Mutational analysis of a minibinder against a PilZ domain-containing protein

The binder covers a patch of β-strands and adjoining loops on a PilZ domain-containing protein from an Acidobacteriota bacterium. This surface combines exposed aromatic rings with threonines, charged side chains and accessible backbone. All structures and binding effects are model predictions, and experiments might show otherwise.

Target sequence: MTAPAPKRSSRSRRRFPRYQLDIRIVVHVFRAGVNSTVWGRSTVIGQEGIGGTLTGDLEVGEVVGLEFTLPLSRQPTKLRAIVRYKNGFQYGLEFLAMDAMQREAIRRACGILPLSS

Starting sequence of the 94-residue binder: NPVVEAFAKRLKTVPLEPGNRLQLPVEIKVGDKLQPSGAAISSDDGKLYVGVLILRDDKPAVLVRLEIKPGMTKADVLKELARLIPEAIAKALQ

Modelled complex:
């Protein structure tokens, strides 16, 4: 073996810009056989996820259903997301398994929103 | 105040130290409506806070909070929570 394989960066996760977005969000939680709903409002959105304030207590690593209606969309966006961080009421959720229509809806909304500082 | 009573029950087992947290979902009456809301202990930049969140249908959420300074007791925190709730409601009515 005469040449080492290129090392992939431990930071391979791609960062997307974040945009200011203040909309209602609904989180659907299934835990221990119980369905429950957590209400919230977003503060930021990007191609990979959404951040906001939530009234319920979620765990980092928990997979939830997520529902919100983007600007420029007539129908709610419904997708699965994973909790990536929490602090007080603030949560960061990463989108999972988006289809092409969902990715496009987020892209279009981000195109008209102000960049987050 | 039922929110303060419920929070007190949950607070019994939570140390008042940075890194600890507590989040209690509640409903808070704002005008004629019960609004999805919450009371919480949280950390931010090495400081500990008690706060109240009130969601509104068509407006930004209301969040009020207070730093829990070193030396405050759980009784002190509950007293501050009792003060923060009406403050949050007043802001939510604006």
């Amino acid at each position: 073996m005469t040449a080492p394989a290129p090392k992939r960066s431990s930071r391979s996760r791609r960062r997307f810009p974040r945009y200011q977005l203040d909309i209602r969000i609904v989180v659907h939680v299934f835990r221990a056989g119980v369905n429950s709903t957590v209400w919230g409002r977003s503060t930021v959105i990007g191609q990979e996820g959404i951040g906001g304030t939530l009234t319920g207590d979620l765990e980092v690593g928990e997979v939830v259903g997520l529902e919100f209606t983007l600007p420029l969309s007539r129908q709610p966006t419904k997708l699965r997301a994973i909790v990536r961080y929490k602090n007080g009421f603030q949560y960061g959720l990463e989108f999972l398994a988006m289809d092409a229509m969902q990715r496009e809806a987020i892209r279009r909304a981000c195109g008209i929103l102000p960049l987050s500082s | 105040n039922p929110v303060v009573e419920a929070f007190a029950k949950r607070l019994k087992t939570v140390p008042l130290e940075p890194g600890n947290r507590l989040q209690l979902p509640v409903e808070i009456k704002v005008g004629d409506k019960l609004q999805p809301s919450g009371a919480a202990i949280s950390s931010d930049d090495g400081k500990l806070y008690v706060g109240v969140l009130i969601l509104r249908d068509d407006k930004p959420a209301v969040l009020v909070r207070l730093e829990i300074k070193p030396g405050m007791t759980k009784a002190d925190v509950l007293k501050e929570l009792a003060r923060l709730i009406p403050e949050a409601i007043a802001k939510a009515l604006q």

Each mutant is built on, and compared with, the current lead, initially the starting design. All mutations are in the binder.

L53Q replaces a third-strand leucine that lies against target T53 and F89. The mutant is dropped, with far weaker predicted binding. Glutamine still meets F89 and hydrogen-bonds to target T53 and the L54 backbone, but binder R21 and Q23 lose some polar contacts. The new bonds probably cannot repay the burial of an amide beside an aromatic ring.

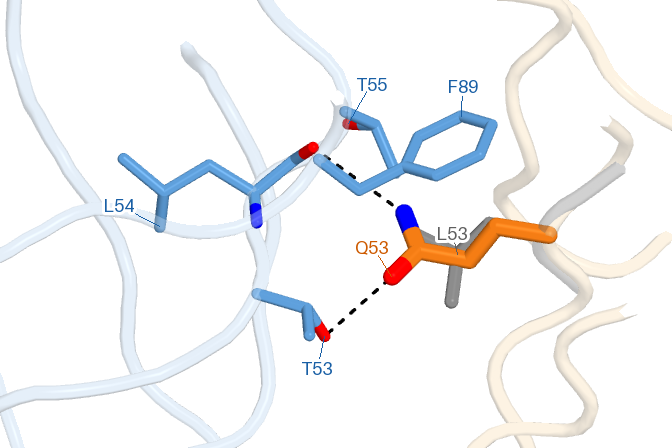
L53Q near target T53, L54, T55 and F89, with the old side chain gray, the new one orange and target residues blue. Here and below, any dashes link polar atoms that lie close in one sampled model; some don't hold up in repeat predictions, and the text doesn't count them.

P36M changes a second-strand proline resting on target W39. Computationally, the mutant binds much less favorably than the current lead. No reliable complex emerges, so the methionine's contacts are unknown. Proline's compact, rigid ring may suit the flat indole better than a long, flexible chain.

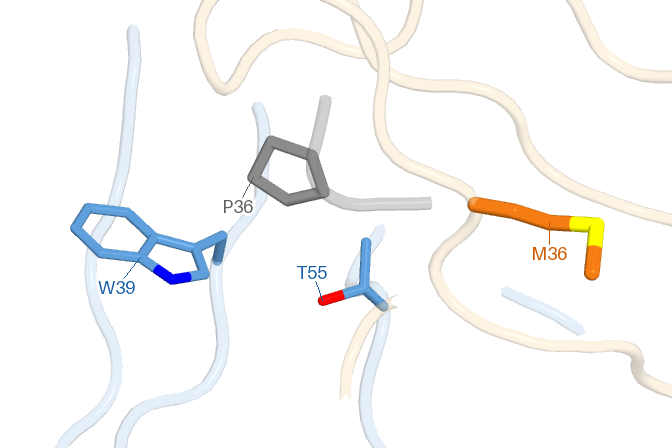
P36M superimposed on the earlier design's pose, with target W39 and T55.

Q23G removes a first-strand side chain that hydrogen-bonds to target Y91 and the backbone of L54, T55 and G56, and lies against target D57 and F89. The model indicates that this greatly diminishes binding. Glycine only grazes target D57, and binder R21 loses its bond to the target G88 backbone. The glutamine seems both to anchor the target loop and to steady its neighbor.

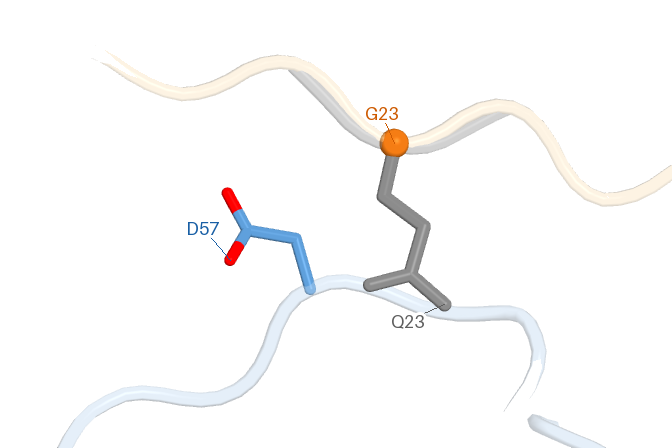
Q23G with target D57, the old binder superimposed on the new pose.

R21Y alters a loop arginine that forms a salt bridge with target D57, hydrogen-bonds to Y91 and the G88 backbone, and lies against the like-charged K86. The predicted consequence for complex formation is a large loss. The mutant cannot be placed with confidence, plausibly because tyrosine lacks the charge and multiple donors of a guanidinium group.

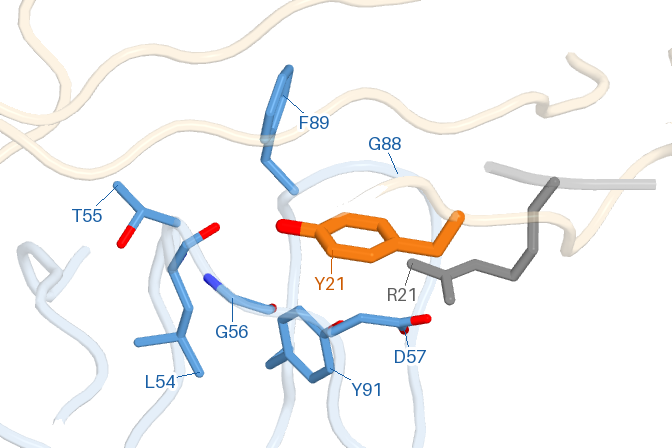
R21Y superimposed on the earlier design's pose, with target L54 to D57, G88, F89 and Y91.

D44E lengthens a second-strand aspartate that only brushes target N87. The mutant is expected to bind far less avidly than the current lead. Its position on the target is uncertain, and so marginal an original contact does not explain the loss.

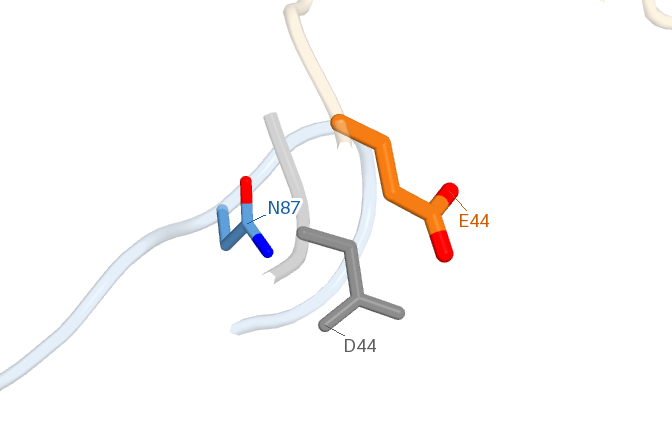
D44E beside target N87.

D44T exchanges the same aspartate, at the edge of target N87, for a neutral, branched residue. According to the model, this sharply decreases binding. Again no dependable pose results. Since keeping the charge and removing it both fare badly, aspartate's particular geometry may matter, perhaps for the binder's own conformation.

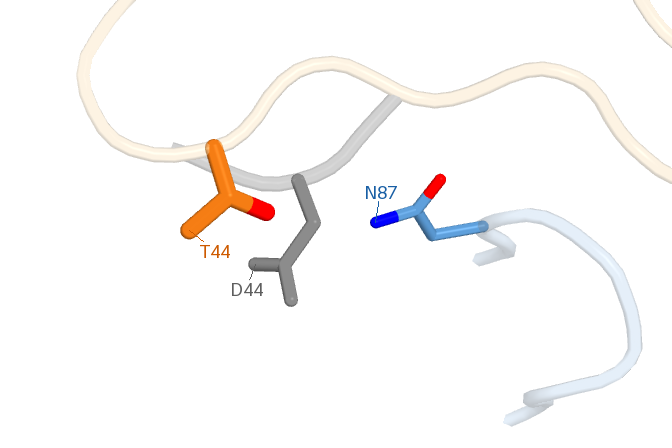
D44T superimposed on the earlier design's pose, with target N87.

A39V enlarges a second-strand alanine in glancing contact with target F89. The mutant is predicted to bind better and becomes the current lead. Valine touches F89 just as lightly, and binder P60 loses contact with target D22, so the interface offers no clear explanation. Valine's preference for β-strands may help stabilize the binder's sheet.

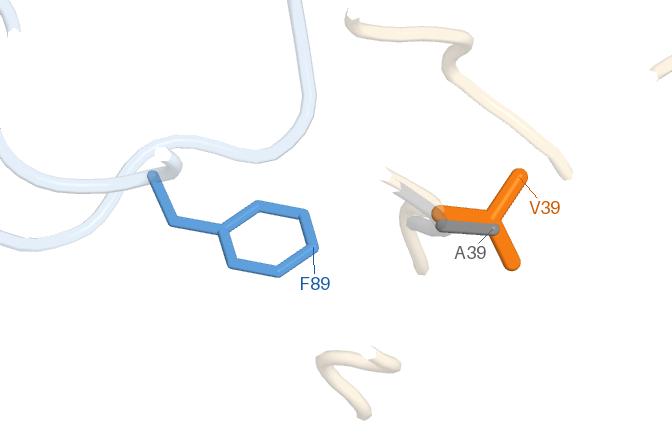
A39V beside target F89.

V39L extends that valine, still at the fringe of target F89, by one carbon. In the calculation, the mutant compares very unfavorably with the current lead. No trustworthy complex is obtained. Because both alanine and valine are accommodated, leucine may exceed the space available.

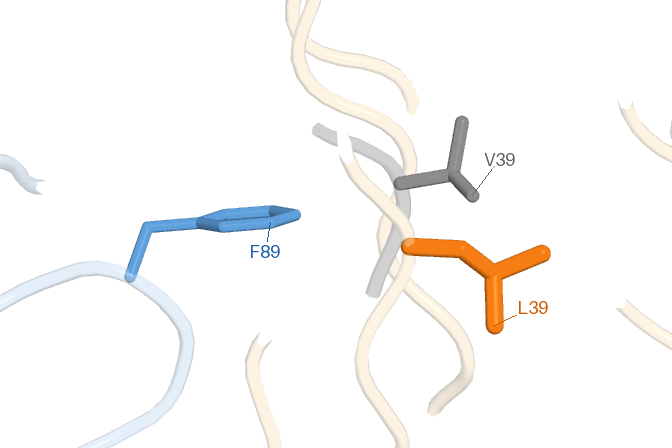
V39L beside target F89.

Q23Y puts an aromatic ring in place of the glutamine that bonds to target Y91 and the L54 to G56 backbone. From the model, this likely weakens binding severely. Tyrosine lies against target T55, G56, D57 and F89 but retains only the hydrogen bond to L54. Binder R21 gains a salt bridge with target E59, and binder P60 returns to target D22. Added contact apparently cannot replace the amide's bonding pattern.

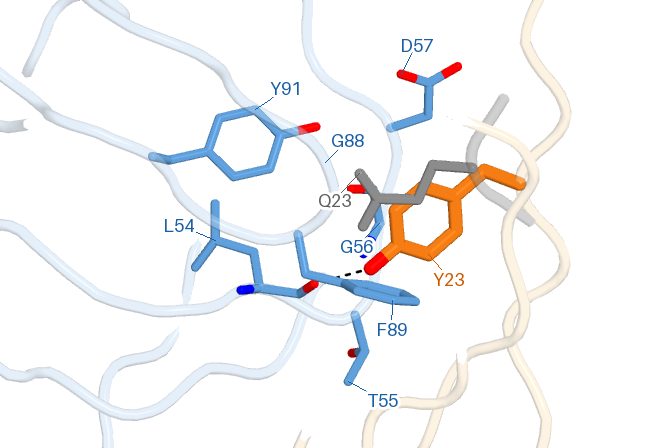
Q23Y with target L54 to D57, G88, F89 and Y91.

E17K reverses the charge of a loop residue that has no persistent contact with the target. The computed result is a gain in binding, and the mutant becomes the current lead, retaining A39V. Lysine also makes no lasting contact, although binder P60 again meets target D22. Direct contacts leave the gain largely unexplained; longer-range electrostatics or a shift in the loop could contribute.

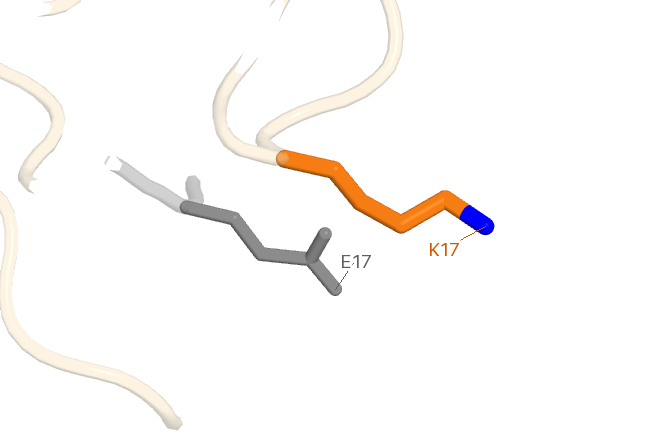
E17K, with no target residue close enough to be drawn.

V52N makes polar a third-strand valine that scarcely reaches target F89. The mutant is predicted to bind much less avidly than the current lead. Its pose is unresolved. Asparagine is less hydrophobic and a poorer strand former than valine, so it may disturb the sheet that presents binder L53.

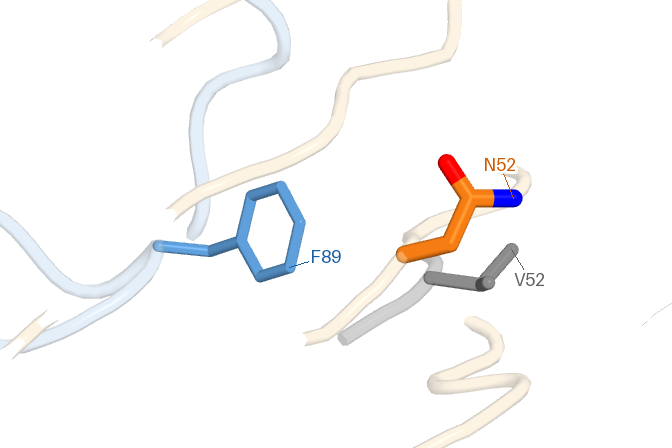
V52N superimposed on the earlier design's pose, with target F89.

R21T shortens the arginine that bridges to target D57 and bonds to G88 and Y91. In the structural model, binding falls steeply. Threonine keeps no stable target contact, and binder Q23 loses its bond to the target T55 backbone. Together with R21Y, this suggests that the site needs both reach and a positively charged donor group.

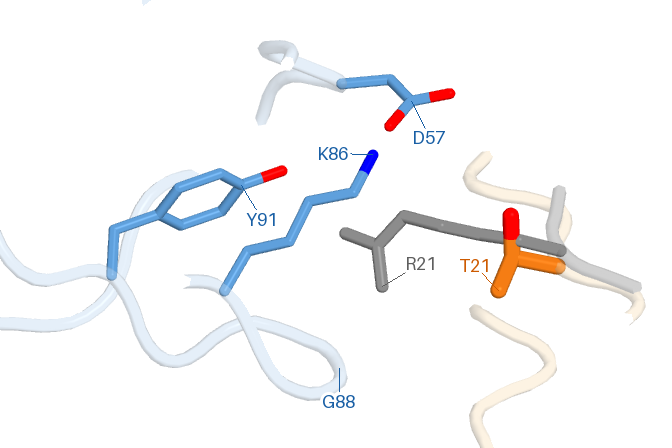
R21T with target D57, K86, G88 and Y91.

Q23S substitutes a short hydroxyl side chain for the glutamine bonded to target Y91 and the L54 to G56 backbone. This mutant is discarded, as its modelled binding is far poorer. Serine merely rests against target D57, while binder R21 loses its salt bridge and its bonds to target G88 and Y91. Polarity without length seems insufficient.

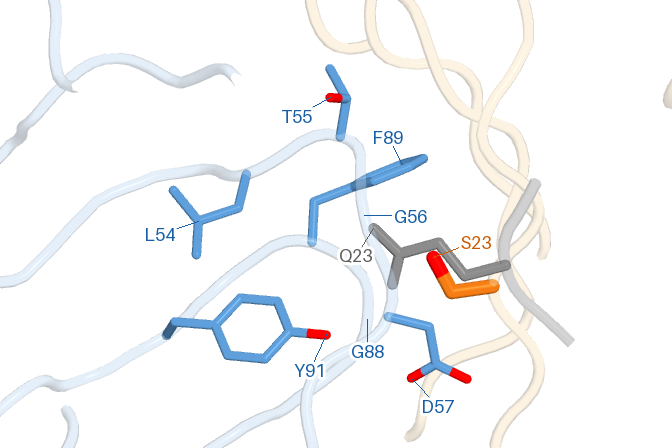
Q23S with target L54 to D57, G88, F89 and Y91.

G38A adds a methyl group to a second-strand glycine that just skims target T55 and F89. Computationally, the mutant binds more favorably, and it becomes the current lead, carrying A39V and E17K forward. Alanine now sits against both target residues, though binder Q23 no longer presses on target G56. The methyl probably fills a small gap and may also stiffen the strand.

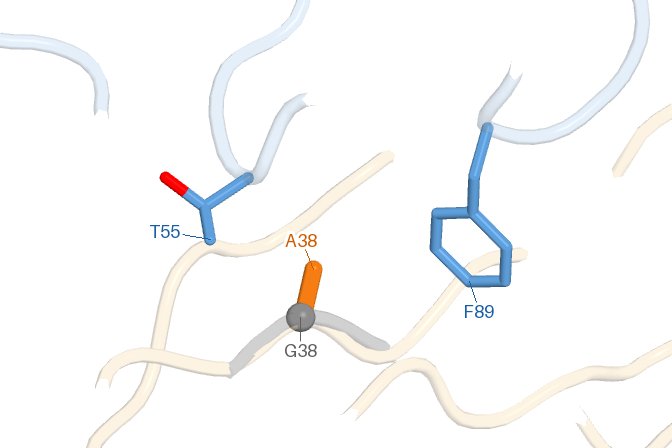
G38A with target T55 and F89.

D57E lengthens the binder's own D57, a loop residue that in the current lead forms a salt bridge with target R24 and a backbone hydrogen bond to target R41. The model suggests essentially no effect on binding, and the mutation is not kept. The backbone bond survives, the salt bridge disappears, and binder D44 gains a hydrogen bond to target N87. The bridge may contribute little, or the new bond may offset its loss.

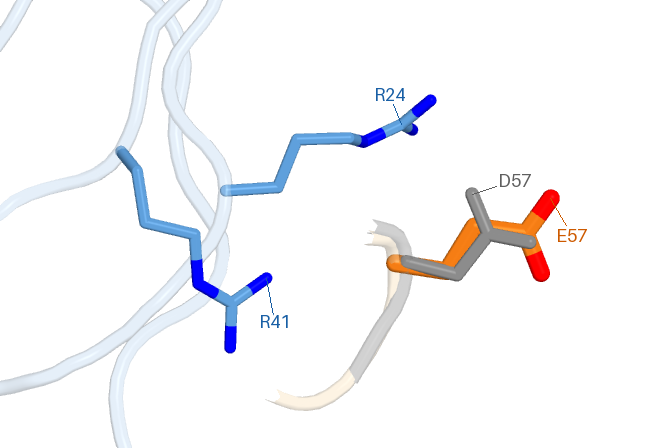
Binder D57E with target R24 and R41.

Q23N keeps the amide that bonds to target Y91 and the L54 to G56 backbone, but shortens its tether. The predicted effect on complex formation is a loss, though milder than for the other replacements here. Asparagine bonds to the backbone of target L54, G56 and G88, giving up T55, Y91 and the contact with F89. Binder A40, S42 and S43 gain contacts around target N87 and G88, but binder R21 loses its bonds to G88 and Y91. The amide appears to preserve part of the network, with glutamine's length needed to complete it.

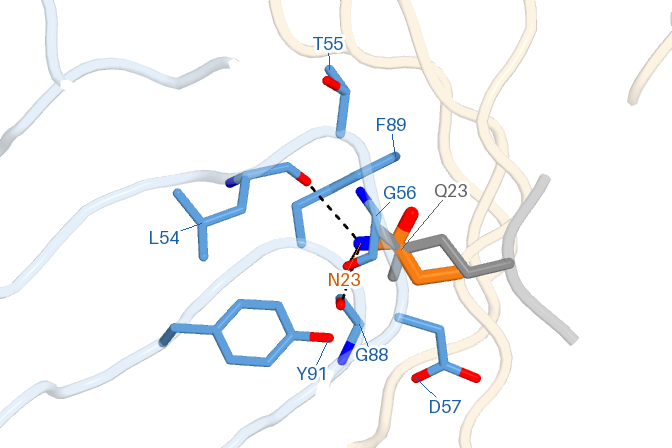
Q23N with target L54 to D57, G88, F89 and Y91.

R56M removes the charge from a loop arginine that lightly touches target R41. The mutant is expected to bind about as well as the current lead and is not adopted. Methionine makes a backbone hydrogen bond to target R41, while binder Q23 loses its bond to target Y91 and binder L53 its contact with target T55. These changes may cancel, or this side chain may matter little.

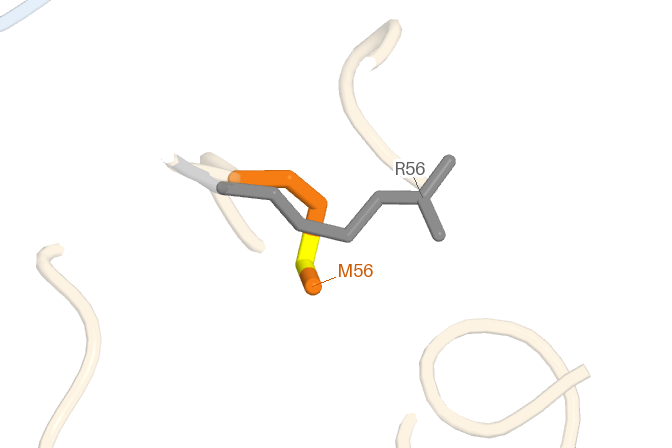
R56M, with no target residue close enough to be drawn.

The best design overall combines E17K, G38A and A39V. It has a confidently modelled interface and is predicted to bind far better than the starting design.

Final sequence: NPVVEAFAKRLKTVPLKPGNRLQLPVEIKVGDKLQPSAVAISSDDGKLYVGVLILRDDKPAVLVRLEIKPGMTKADVLKELARLIPEAIAKALQ

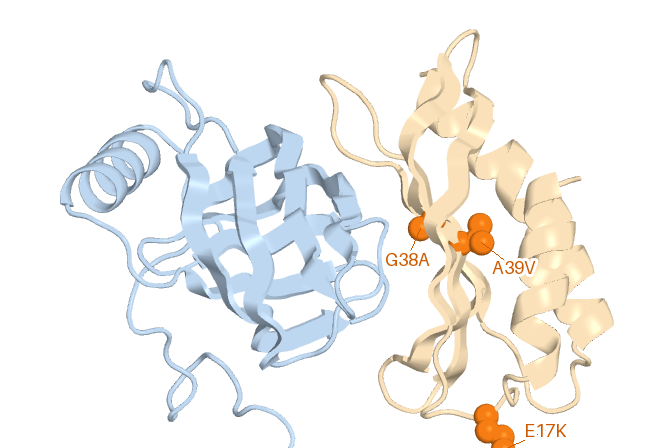
The final complex, with the target pale blue, the binder pale orange and side chains that differ from the start as orange spheres.

The predictions favor a binder that pairs precise polar anchors with compact nonpolar packing. Binder position 23 needs glutamine to engage target Y91 and the L54 to G56 backbone, and position 21 favors arginine to reach target D57, G88 and Y91. Target F89 and T55 are best met by nonpolar side chains, notably binder L53 and A38, and target W39 by binder P36. Binder A40, L63 and L55 add to this packing but remain untested. The binder loop that bonds to target R41 through its backbone tolerates the substitutions tried at 56 and 57.

Away from the main contacts, the predictions prefer K17, V39, D44 and V52 in the binder, for reasons that remain uncertain. They argue against shorter or aromatic replacements at 21 and 23, polar amides at 52 and 53, methionine at 36, leucine at 39, and glutamate or threonine at 44.